Nanobody variants against a Paraburkholderia HicB-family protein

The starting design was a nanobody (VHH) that sat across a helix and the neighbouring strands and loops of its target, a predicted RNase H-fold nuclease of the HicB family from Paraburkholderia. All structures and binding effects here were computed, not measured. Residues are numbered sequentially along each chain, not by an antibody scheme.

Target sequence: MNILTIDNHRAVVTYDPDTDMLRGEFLGLNGGADFYASDIPTLKAEGSRSLAAFLEVCKENGIDPFRHFSGRFNARINPELHARAVETAAAEGISLNQLIERAIEHEVMT

Starting nanobody: QVQLVESGGGLVQAEGSLRLSCLVSGDVFGYSLLGWYRQAPGKQREFVARIFVSGRTEYADSVRGRFTISKDNSKKTLYLQMGSLQPEDTAVYYCRLVSGGSYWGQGTQVTVSS

Backbone model:
Amino acid sequence: MNILTIDNHRAVVTYDPDTDMLRGEFLGLNGGADFYASDIPTLKAEGSRSLAAFLEVCKENGIDPFRHFSGRFNARINPELHARAVETAAAEGISLNQLIERAIEHEVMT
Amino acid sequence: QVQLVESGGGLVQAEGSLRLSCLVSGDVFGYSLLGWYRQAPGKQREFVARIFVSGRTEYADSVRGRFTISKDNSKKTLYLQMGSLQPEDTAVYYCRLVSGGSYWGQGTQVTVSS
């Protein structure tokens, strides 16, 4: 996974076969401010312009430009796995939520 | 909920001019890659022109020098000024907005008679 930093914002860079160009996708924005070019220097310039345009549109419309996460979500998992998670949490003296947060941290931080 | 509506197509004689418009619903217009494509009967849809957020433009070789893509952010409208039209420019013209995915208009017919 290729990451660029543009004006202190991270973007994932991939090849886009539909346009036959490089595509940048900003992480953490409340919307799509994708940018395109055929080389890295041009892509960085396009990214800066796309980000600026996105932020201005958000400002004009009273929209928060950044995604926010409450830490609350719903999940549907295998019932047997669910039971084992409850048992494991109880055995360790922690809540199910604490077990789940630890498991998620292990998966996304390593 | 992005909608694109083309207009300005029609019948024109060779060497004539047309201006196509594409009205886009939504503020995504201001930070999206925009373009025009065309499809003649029995052929694959082909790229015509695109305009980047920066204002930089690219054209298919077949239209370079004859067509000009532009946009008006305040009107959320994409334009294609077509000059020196030839019968081989006859096609349905589609506007396209690219933002995470592609959005397409319904198309407008351009017919160039000799």

In CDR1, binder D27 met target V57 and N61, while Y31 lay against target G32, A33, A53, F54 and V57. Binder L33, R50, F52 and V98 together covered target M21 and Y36. CDR2 residues 52–54 and R56 gathered around target E46, R49 and S50. In CDR3, R96 formed a salt bridge with target D18, and S99 and G100 hydrogen-bonded to target G32 and D34, respectively.

1. The CDR2 swap S54T was predicted to be strongly deleterious. Serine had hydrogen-bonded to target E46 and rested against R49, but the variant could not be placed reliably. Threonine keeps the hydroxyl, so the old contacts did not explain a loss this large. The starting sequence remained the working design.

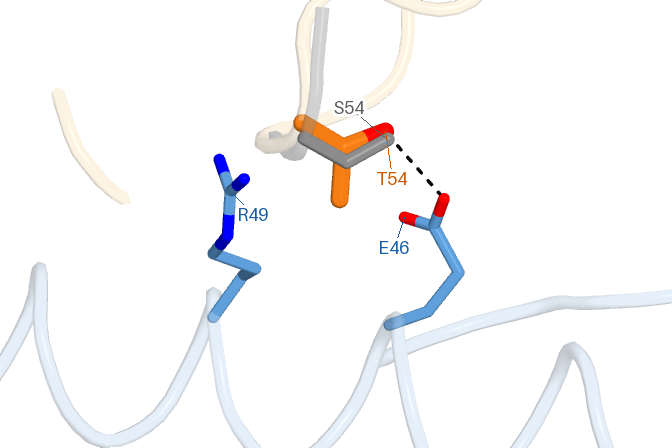
Binder S54T beside target E46 and R49, with the old side chain in gray, the new one in orange and target residues in blue. Dashes in these pictures mark polar contacts in a single prediction; the text counts only contacts that most of the models share.

2. S99T, in CDR3, came out about level in the prediction. Serine and threonine both hydrogen-bonded to the backbone of target G32, and the extra methyl group apparently added little. Serine was retained.

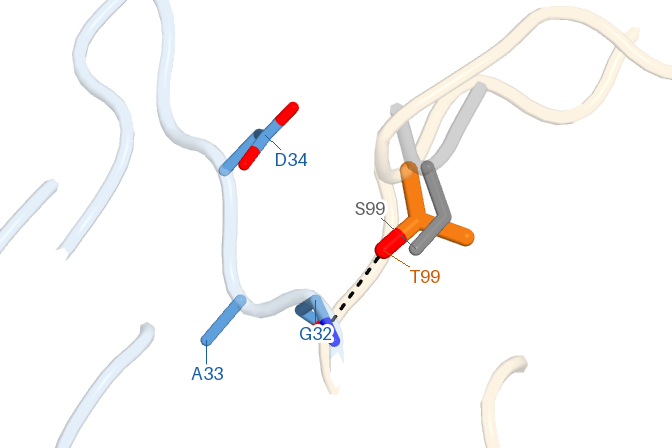
Binder S99T with target G32, A33 and D34.

3. Together, Y31R and S102E were expected to hurt binding badly. Binder Y31 had covered a largely nonpolar patch including target A53, F54 and V57, whereas S102 had no consistent partner. No dependable pose emerged. Putting a charge on that patch was a plausible cause, although the swaps were not separated. Neither was kept.

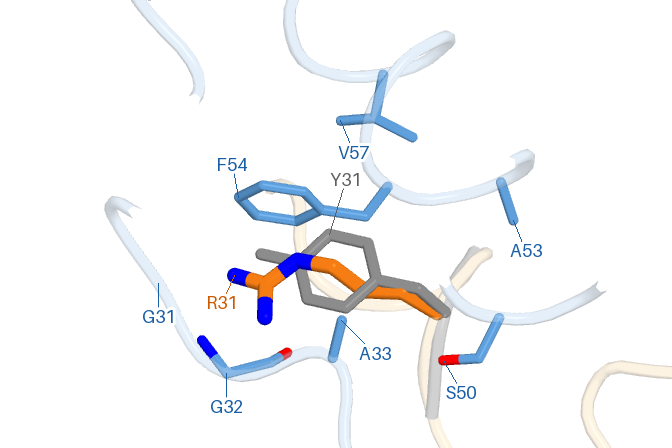
Binder Y31R laid onto the earlier pose, near target G32, A33, A53, F54 and V57.

4. With D27E in CDR1, predicted affinity increased. Aspartate had touched target V57 and hydrogen-bonded to N61; glutamate lay against both without that bond. Its extra methylene may have let it settle along the helix while keeping the same charge. This variant became the working design.

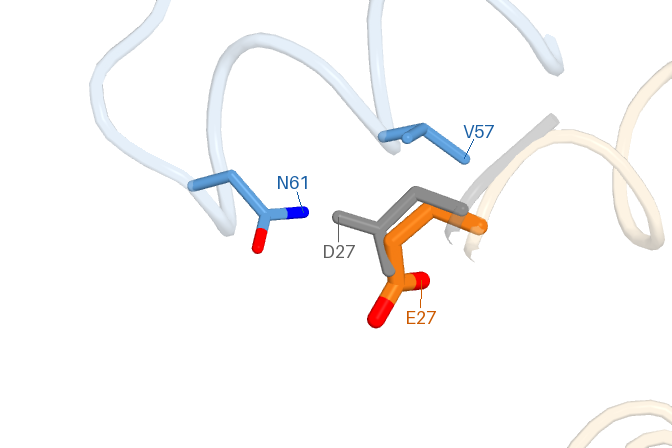
Binder D27E with target V57 and N61.

5. V53L came out far behind in the prediction and was dropped. This CDR2 valine had nestled against target R49 and S50, and with leucine the binding geometry was uncertain. The longer side chain may not have fitted so close to the helix.

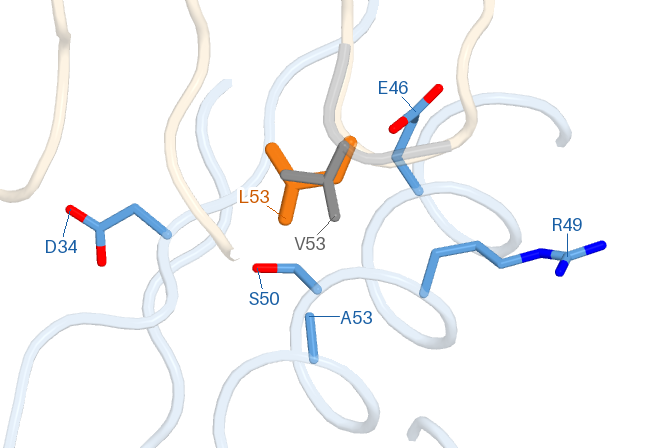
Binder V53L superimposed on the earlier pose, near target E46, R49 and S50.

6. At the same position, V53G sharply decreased predicted affinity. Glycine removed the side chain that had met target R49 and S50, and no trustworthy pose remained. Losses with both a larger and a smaller residue suggested that valine's compact shape suited this spot, and it stayed.

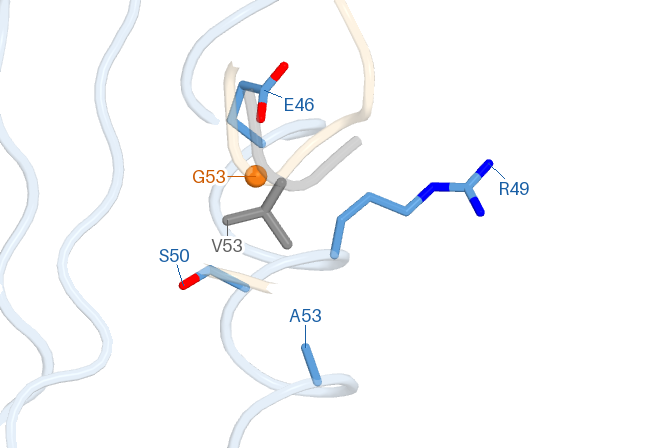
Binder V53G laid onto the earlier pose, with target E46, R49, S50 and A53.

7. S99Q was predicted to be beneficial. In the working design, serine only grazed target G32 and D34. Glutamine lay along G32, A33 and D34 and hydrogen-bonded to the D34 backbone, while binder G100 gained a backbone hydrogen bond to target Y36. A longer reach ending in a polar amide seemed to suit this loop. Q99 joined E27 in the working design.

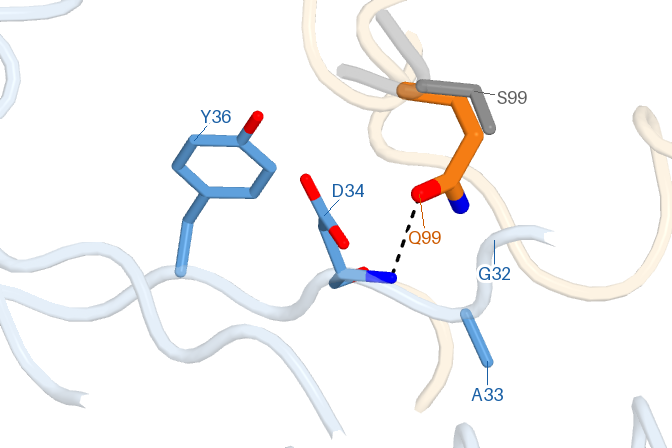
Binder S99Q with target G32, A33, D34 and Y36.

8. Predicted affinity fell steeply with Q99F, so glutamine was kept. The variant had no reliable placement. Phenylalanine's side chain cannot make the hydrogen bond that glutamine made to the target D34 backbone, and its rigid ring may also have crowded the loop.

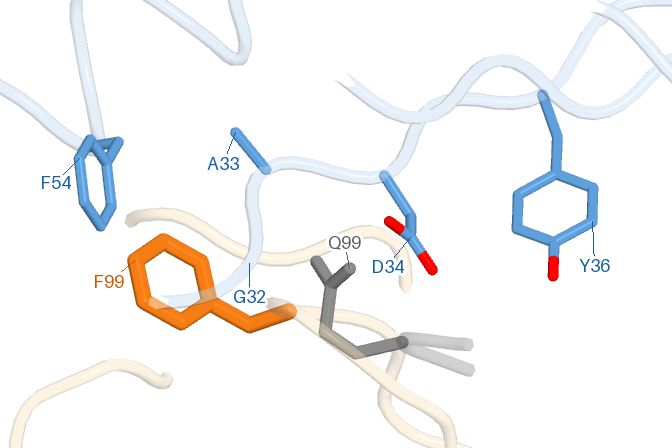
Binder Q99F with target G32, A33, D34, Y36 and F54.

9. S54P was expected to hurt greatly and was set aside. Binder S54 had been touching target R49 and hydrogen-bonding to E46 through both backbone and side chain. Proline has neither a backbone NH nor a hydroxyl, which could explain why no convincing complex emerged.

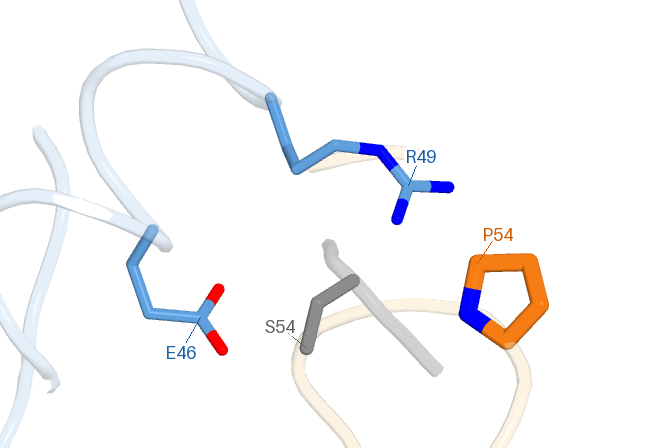
Binder S54P overlaid on the earlier pose, beside target E46 and R49.

10. The variant carrying E27Y and F52L came out far behind in the prediction. Binder E27 had touched target V57, and F52 had spanned target M21, Y36 and E46; the new contacts could not be established. Losing the central aromatic ring may have mattered, but the change at position 27 could also have been responsible. Both swaps were discarded.

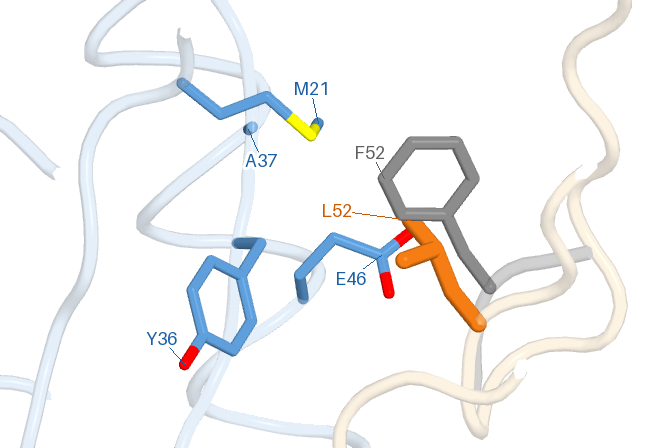
Binder F52L with target M21, Y36, A37 and E46.

11. L33V, in CDR1, was predicted to be highly deleterious. Leucine had rested on target Y36, whereas valine met A33 and D34 in a shifted pose. Binder E27 also lost target V57, and binder V53 lost target S50. Leucine's extra reach probably helped align the whole interface, and it was retained.

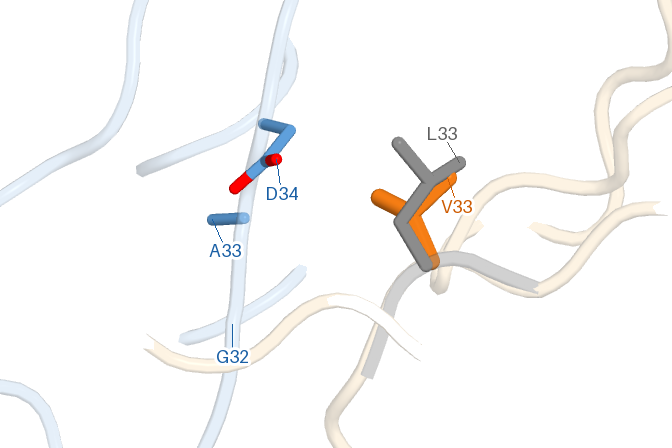
Binder L33V with target G32, A33 and D34, the old binder laid onto the new pose.

12. S54D brought a large decrease in predicted affinity and was not adopted. The pose was uncertain, but replacing a hydroxyl bonded to target E46 with a carboxylate would probably set two negative charges against each other, despite target R49 nearby.

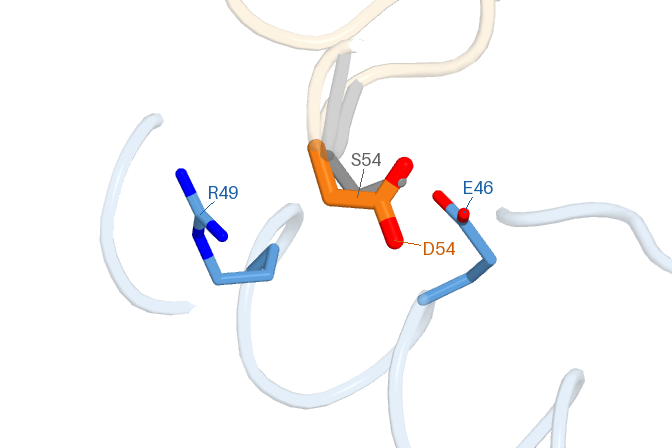
Binder S54D placed on the earlier pose, beside target E46 and R49.

13. Combining R96S and G100F in CDR3 was expected to hurt severely. The nanobody took a different pose, in which S96 had no lasting contact to replace the salt bridge with target D18. Binder F100 lay on target F54 and V57, whereas the glycine backbone had bonded to D34 and Y36. Either swap could have driven the rearrangement, and neither was carried forward.

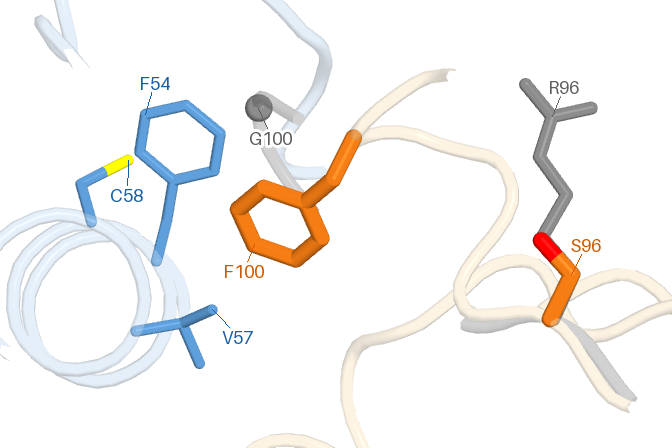
Binder G100F and R96S with target F54, V57 and C58, the old binder laid onto the new pose.

14. S54T with V98T came out ahead in the prediction, and both entered the working design. Binder T54 kept serine's bonds to target E46 and its contact with R49, and added packing against E46. Binder T98 stayed on target Y36 but left T19. Elsewhere, binder Y31 reached target S50, the V53 backbone bonded to target E46, and R56 touched target T42. S54T alone had fared very poorly in variant 1, so its effect seemed to depend on V98T, the earlier swaps, or both. Neither new swap could be credited separately.

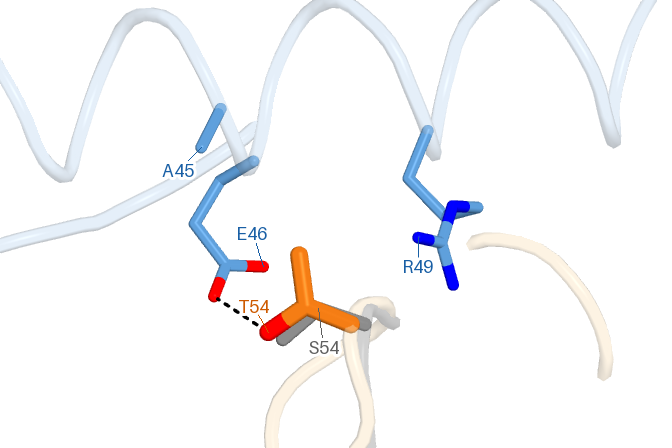
Binder S54T with target A45, E46 and R49.

15. V53S was predicted to be strongly deleterious. Serine preserved the backbone hydrogen bond to target E46 and added one from its hydroxyl, but gave up the packing against R49 and S50. The new polar contact apparently could not replace valine's fit, so V53 remained.

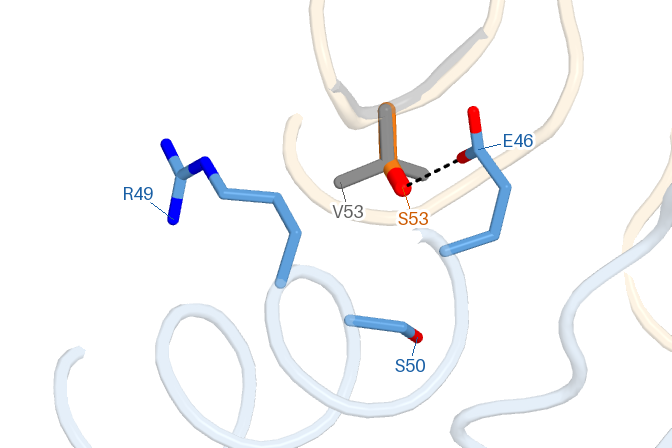
Binder V53S with target E46, R49 and S50.

16. With T54Y and R56N, predicted affinity decreased sharply. Tyrosine spread over target T42, A45, E46 and R49 and kept the backbone bond to E46, but lost the side-chain bond. Asparagine found no stable partner, giving up arginine's E46 salt bridge and T42 contact. Binder V53 also traded packing on target S50 for E46. Reduced polar pairing with E46 was a likely cost, though neither swap was isolated. Both were rejected.

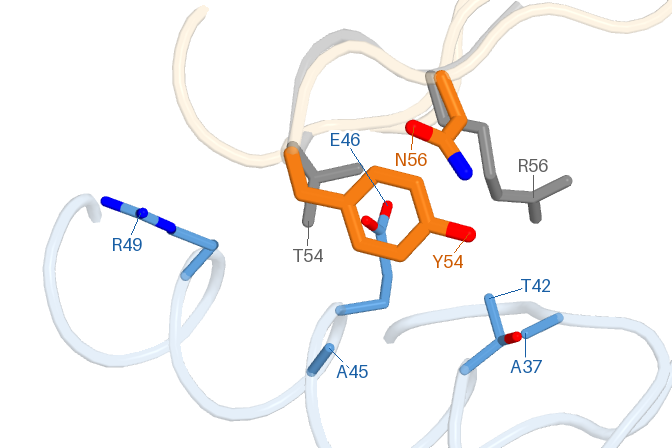
Binder T54Y and R56N with target A37, T42, A45, E46 and R49.

The best design overall was variant 14, carrying D27E, S54T, V98T and S99Q. It came out far ahead of the start in the prediction, with a confidently modelled interface.

Final nanobody: QVQLVESGGGLVQAEGSLRLSCLVSGEVFGYSLLGWYRQAPGKQREFVARIFVTGRTEYADSVRGRFTISKDNSKKTLYLQMGSLQPEDTAVYYCRLTQGGSYWGQGTQVTVSS

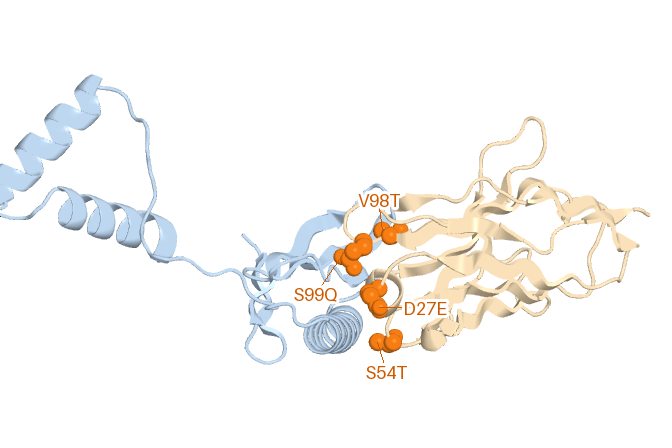
The whole final complex, with the target in pale blue, the binder in pale orange and side chains that differ from the start as orange spheres.

Along the target helix, the predictions favored polar partners for E46 surrounded by well-fitted packing. On the binder, that meant a small hydroxyl-bearing residue at position 54, arginine at 56 and valine at 53. Binder Y31 covered the nonpolar patch around target F54 and V57, with glutamate preferred to aspartate at position 27 on its edge. Binder L33, F52 and T98 shared target Y36, while R50 and F52 met target M21.

At the target's G32–D34 loop, the predictions favored a long, polar glutamine at binder position 99, next to G100 with its backbone bonds to target D34 and Y36. Binder R96 formed a salt bridge with target D18, to which S102 also hydrogen-bonded in the final model. Support for Y31, F52, R56, R96, T98 and G100 was less direct, since each was changed only in a paired swap.

The predictions argued against making binder V53 larger, smaller or polar, shortening L33, placing proline or aspartate at 54, or putting phenylalanine at 99. Variants that gained new contacts while surrendering the salt bridges or the snug packing on the helix fell far behind, and even a conservative swap had to be judged in the sequence that carried it.